The binder covers a patch of helices, strands and connecting loops on a Fur family ferric uptake regulator from the Terrabacteria group. Tyrosines and aliphatic side chains share this surface with acidic and basic ones, and the binder meets it with helices 1 and 3.

Target: MSISQEKFKQMLKEKGLKVTNQRLLVLEVLACHRDRHMTVEDIYDLVKEDYPDIGLATIYRTVQLLLEMQLVDRISLDDGCVRYEIGEGTSAEKKHHHHHLICRTCGNVQPFKDDWLDRLESHIEEETGFYVLDHELKFYGKCRECLKKTEK

Starting binder: SPSGGRESDEELARELLQIMDRRAREDPELARELERVLRRRAAGRSSLEEDIEAMMEALERFLRRRRARRAQ

All structures here are modeled, and every verdict on binding is a prediction drawn from them, not a measurement. Each mutant is made from and compared with the working design, the best binder so far. Swaps always refer to the binder.

E15L replaces a helix 1 glutamate that lies against target Y60, V82 and Y84 and hydrogen bonds to Y84. Per the model, binding moves downward. No reliable pose emerges, but leucine's inability to hydrogen bond is a plausible cause.

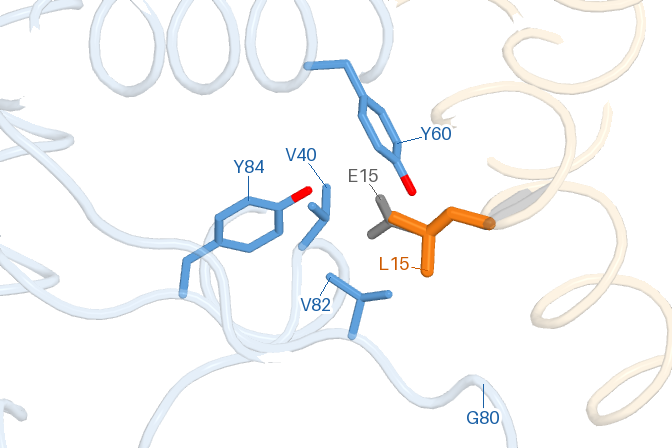
E15L, overlaid on the earlier pose near target Y60, V82 and Y84, with the old side chain gray, the new one orange and target residues blue. Throughout, dashed lines are the polar contacts of just the one model drawn; the text goes by what most predictions agree on, which may be fewer bonds.

E15Q changes the same glutamate, while L16I changes its neighbor, which rests on target Y60. The model suggests that the pair leaves affinity lower than before. The pose is uncertain, and either the lost charge or isoleucine's different branching could be responsible.

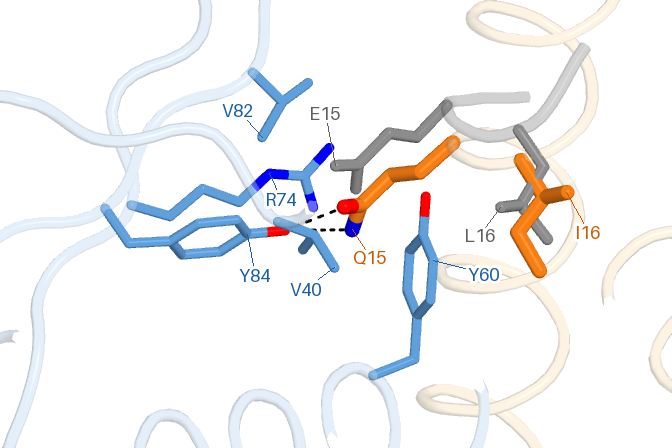
E15Q and L16I with target Y60, R74, V82 and Y84.

E60I and R67Y alter helix 3. Binder E60 touches target Y44, G55 and L56 and hydrogen bonds to the L56 backbone, while binder R67 holds target D45 by a salt bridge and a backbone hydrogen bond. One would expect this mutant to bind more weakly. Its contacts are unresolved, though both swaps remove charged groups that had polar partners.

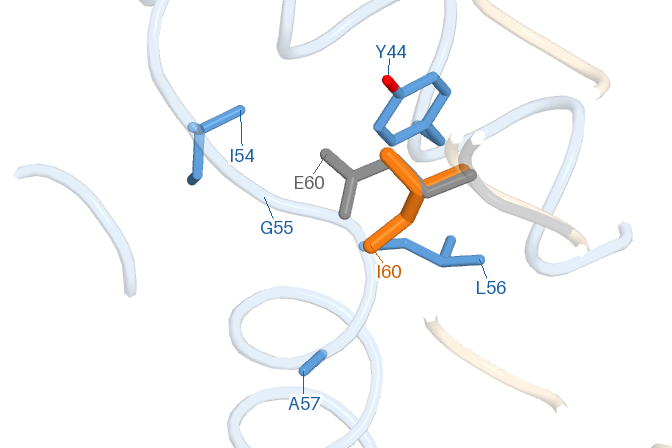
E60I, overlaid on the earlier pose near target Y44, G55 and L56.

R23M removes a helix 1 arginine that pairs with target E41. With this swap, binding is predicted to go down. The model cannot place the mutant firmly, and the likely cost is the salt bridge, which neutral methionine cannot make.

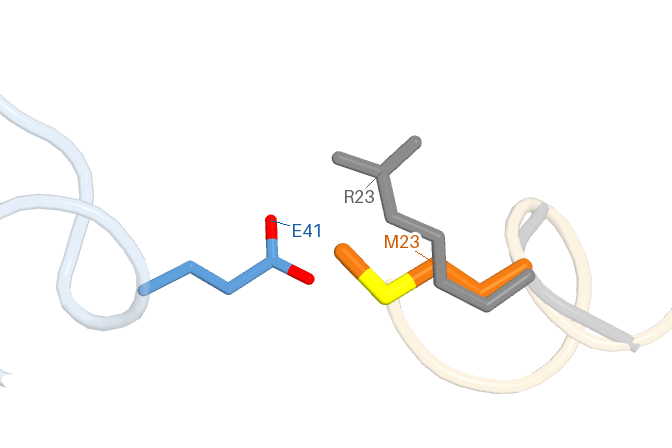
R23M, overlaid on the earlier pose near target E41.

E15F replaces the partner of target Y84, and R66K replaces a helix 3 arginine bridged to target D45. Modeled binding falls, with no dependable pose. Lysine keeps its charge, which casts suspicion on E15F, but the effects are not separated.

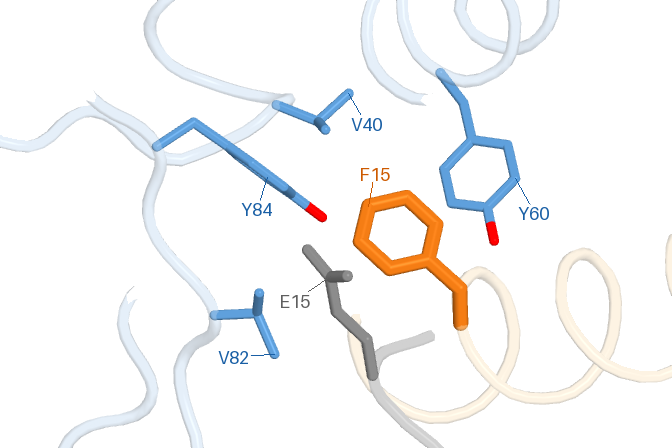
E15F with target V40, Y60, V82 and Y84.

Q18K changes a helix 1 glutamine lying on target loop residue G80, and R66F changes the arginine paired with target D45. The model suggests lower affinity and settles on no clear arrangement. Losing the salt bridge may matter, as may the added charge at 18.

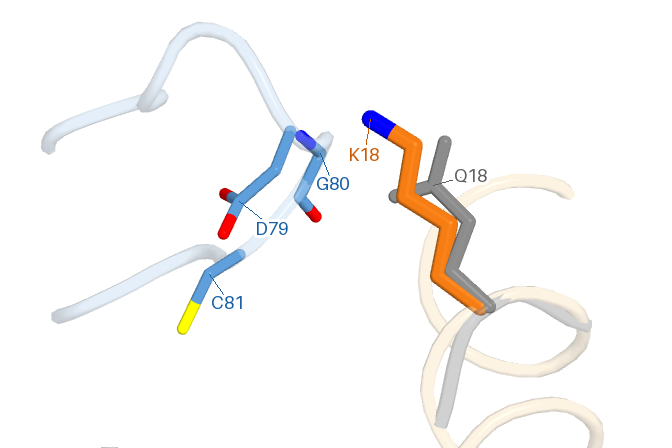
Q18K, overlaid on the earlier pose near target D79, G80 and C81.

R64E reverses the charge of a helix 3 arginine that sits close to target K48. One would expect this mutant to bind far more tightly. E64 forms a salt bridge with target K48 and both leans on and hydrogen bonds to target Y44. Turning repulsion into attraction probably explains the gain, which comes even though binder R67 loses its bridge to target D45. This mutant replaces the start as the working design.

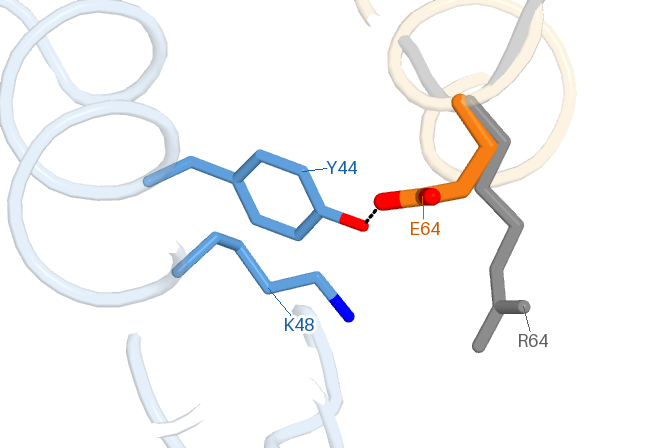
R64E with target Y44 and K48.

E15Q is paired with R23G. In the working design, E15 hydrogen bonds to target Y60 and Y84, touches Y60 and V82, and bridges to R74, while binder R23 pairs with target E41. With these swaps, predicted binding drops sharply. No trustworthy pose results, but neither new residue can form a salt bridge, and glycine may also loosen the helix.

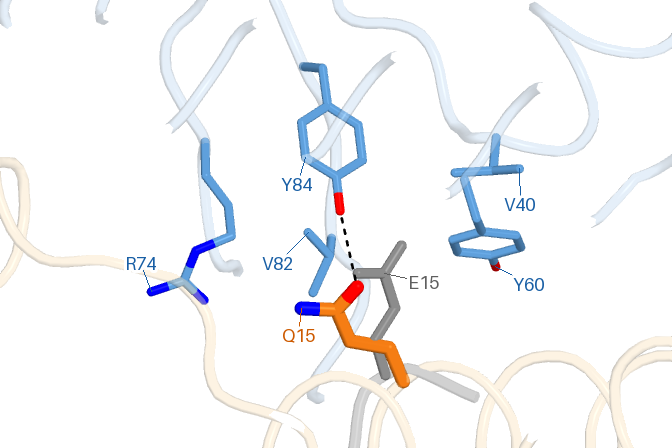
E15Q with target Y60, R74, V82 and Y84.

Q18R lengthens the side chain that rests on target G80 and makes it positive. Per the model, binding moves far downward. R18 ends up near target R74, and binder E11 loses its salt bridge to that arginine, so repulsion is a likely cause.

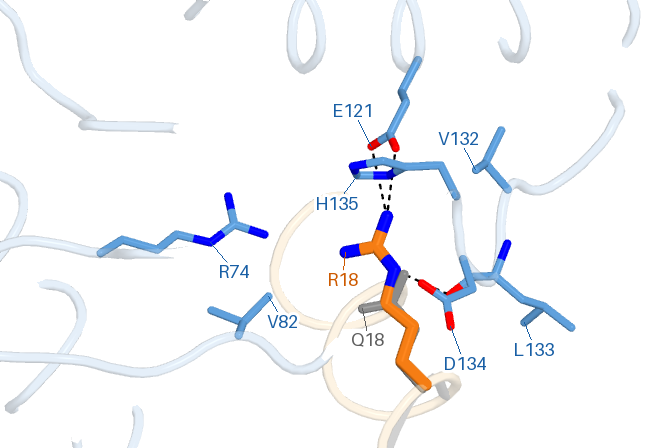
Q18R with target R74, V82, D134 and H135, the old binder overlaid on the new pose.

R67H shortens an arginine that now lies along target Y44 and K48. The model suggests that this leaves affinity much lower. The pose is unresolved, though the shorter, mostly neutral histidine may be unable to cover the same surface.

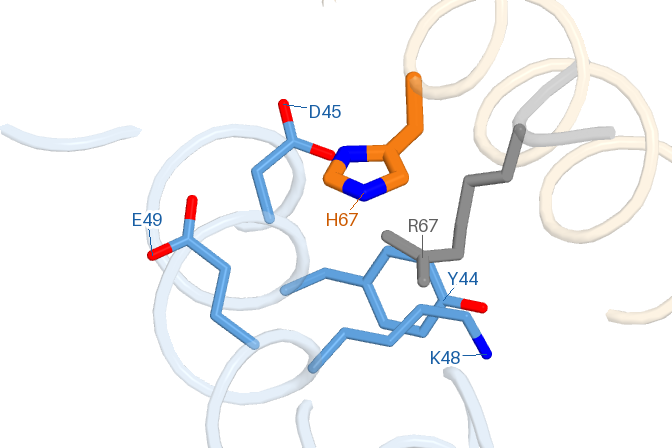
R67H with target Y44, D45, K48 and E49.

E64G removes the side chain that engages target Y44 and K48, and R70K changes a helix 3 arginine bridged to target D45. One would expect much weaker binding. There is no reliable pose, but glycine cannot make the E64 contacts and tends to destabilize helices. The share due to R70K is unknown.

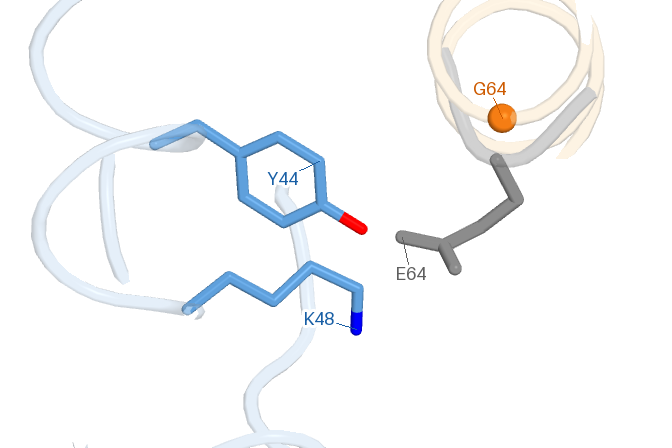
E64G with target Y44 and K48.

E15M replaces the partner of target R74 and Y84, and R70H the partner of target D45. If both are applied, binding is predicted to fall steeply. The mutant's placement is uncertain, and losing charge at either position could account for the result.

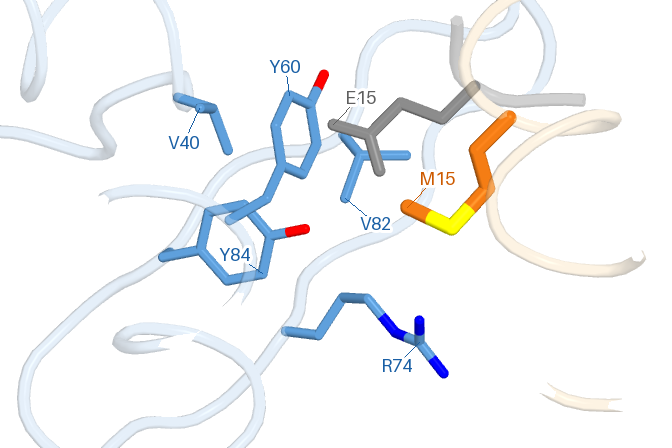
E15M with target Y60, R74, V82 and Y84.

Q18H alters the contact with target G80, while L63N replaces a helix 3 leucine nestled among target E41, Y44 and L56. Modeled binding moves far downward, leaving no convincing pose. A small polar asparagine probably suits that largely nonpolar contact poorly, although Q18H may contribute.

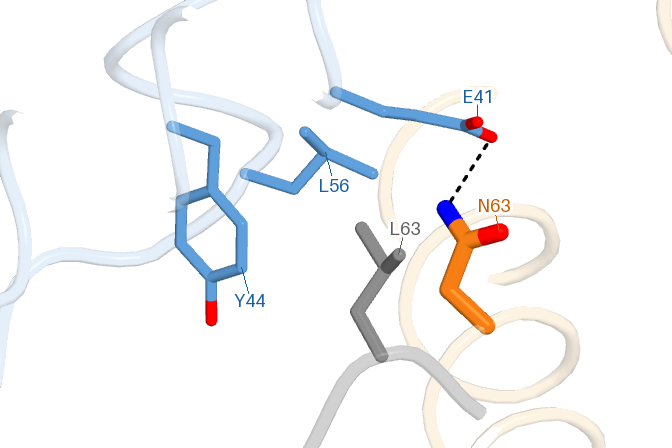
L63N with target E41, Y44 and L56.

M56L changes a helix 3 methionine lying on target A57 and Y60, and L63F enlarges the leucine among target E41, Y44 and L56. The model suggests that the pair leaves affinity higher than before. Binder L56 keeps the methionine's partners and also reaches target L56, while F63 retains the leucine's neighbors. Elsewhere, binder D9 bridges to target R61, binder R67 again pairs with target D45, and binder R66 meets target E41. Binder E15 lets go of target Y60, and binder Q18 of target G80. A snugger nonpolar fit is plausible, but neither swap can be credited alone. Both join the working design.

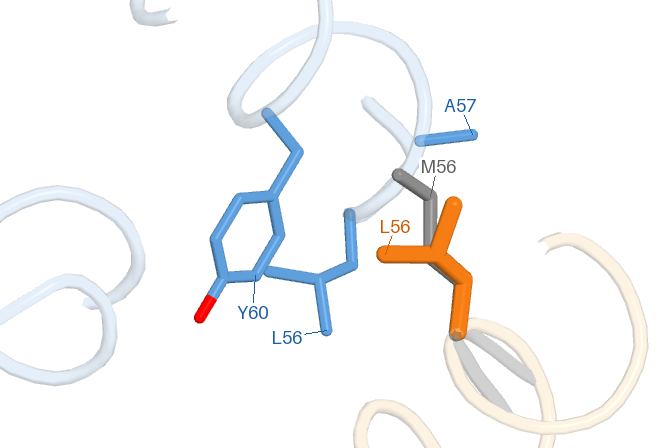
M56L with target L56, A57 and Y60, the old binder overlaid on the new pose.

I19E and R22T both sit in helix 1. Binder I19 only grazes target Y60, while binder R22 touches target G80 and hydrogen bonds to the backbone of target D79. One would expect this mutant to bind more tightly. T22 stays against target G80 and hydrogen bonds to its backbone, whereas E19 remains marginal. Binder L12 gains contact with target R61, binder Q18 hydrogen bonds to target R74, and binder R23 bridges to target E41. Binder E60 loses target G55 and its bond to the target L56 backbone. A short polar side chain may suit the loop, but the contacts do not show what E19 contributes. Both swaps are carried forward.

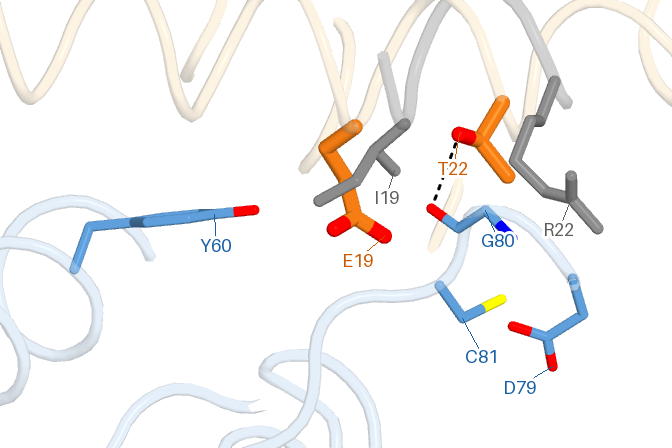
R22T and I19E with target Y60, D79, G80 and C81.

E60M replaces a glutamate that lies against target Y44 and L56 and hydrogen bonds to Y44, while R66Q replaces an arginine now bridged to target E41. With these swaps, binding is predicted to go down. M60 keeps only target L56, and Q66 scarcely reaches target E41. The lost polar contacts are the likely cost, in unknown proportions.

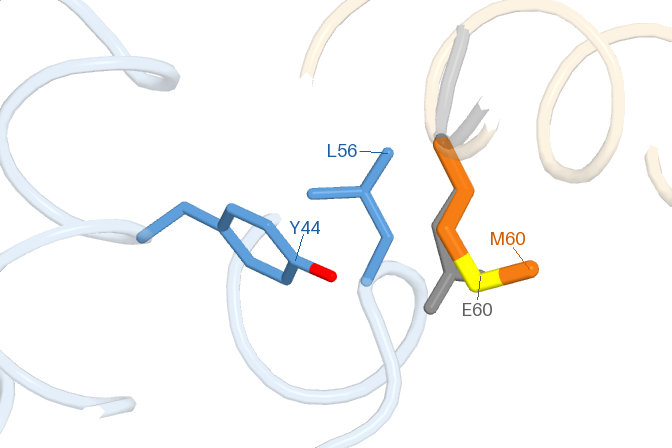
E60M with target Y44 and L56, the old binder overlaid on the new pose.

F63H changes the ring seated among target E41, Y44 and L56, and E64F changes the glutamate that engages target Y44 and K48. Per the model, binding moves far downward. H63 keeps target E41 and L56 but loses Y44, F64 finds no stable partner, and binder L56 parts from target L56. Binder S8 gains a hydrogen bond to target E68 and binder L59 meets target Y60, apparently too little to offset the losses around target Y44 and K48.

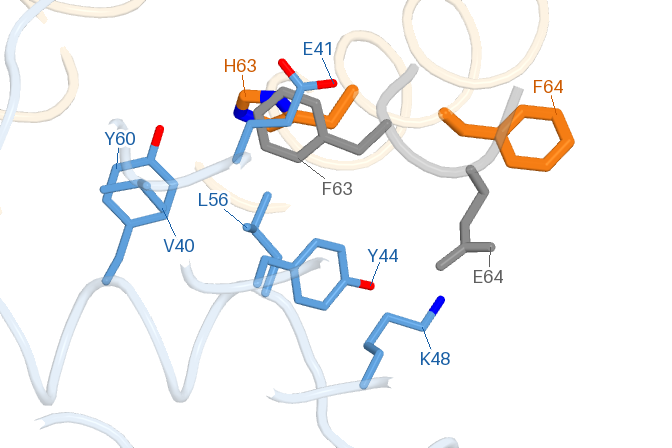
F63H and E64F with target E41, Y44, K48 and L56.

The best design overall carries I19E, R22T, M56L, L63F and R64E. It is predicted to bind far better than the start, and its interface is modeled with confidence.

Final binder: SPSGGRESDEELARELLQEMDTRAREDPELARELERVLRRRAAGRSSLEEDIEAMLEALERFFERRRARRAQ

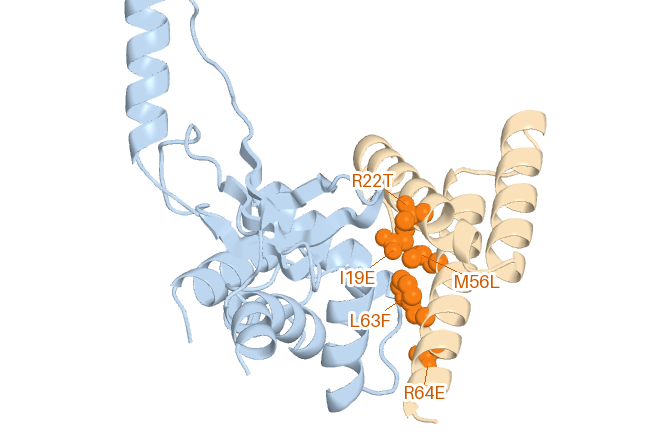
The whole final complex, with the target pale blue, the binder pale orange and the side chains that differ from the start as orange spheres.

The predictions favor a nonpolar center surrounded by matched charges. Leucines at binder 12, 16 and 56 cover target Y60, and a large hydrophobic side chain at 63 meets target Y44 and L56, with phenylalanine favored in combination with leucine at 56. The clearest preference is for glutamate at 64, facing target K48 and Y44. Glutamate also suits 15, facing target R74 and Y84, and 60, beside target Y44. Arginines at 23, 66, 67 and 70 complement target E41 and D45, and aspartate at 9 complements target R61. Neutral polar side chains serve at 18, by target R74, and at 22, by target G80, although threonine there is tested only alongside E19.

The predictions disfavor positive charge next to target K48 or R74, replacement of binder E15, and neutral residues in place of the arginines facing the acidic patch. On the evidence of paired swaps, a polar side chain at binder 63 is also best avoided.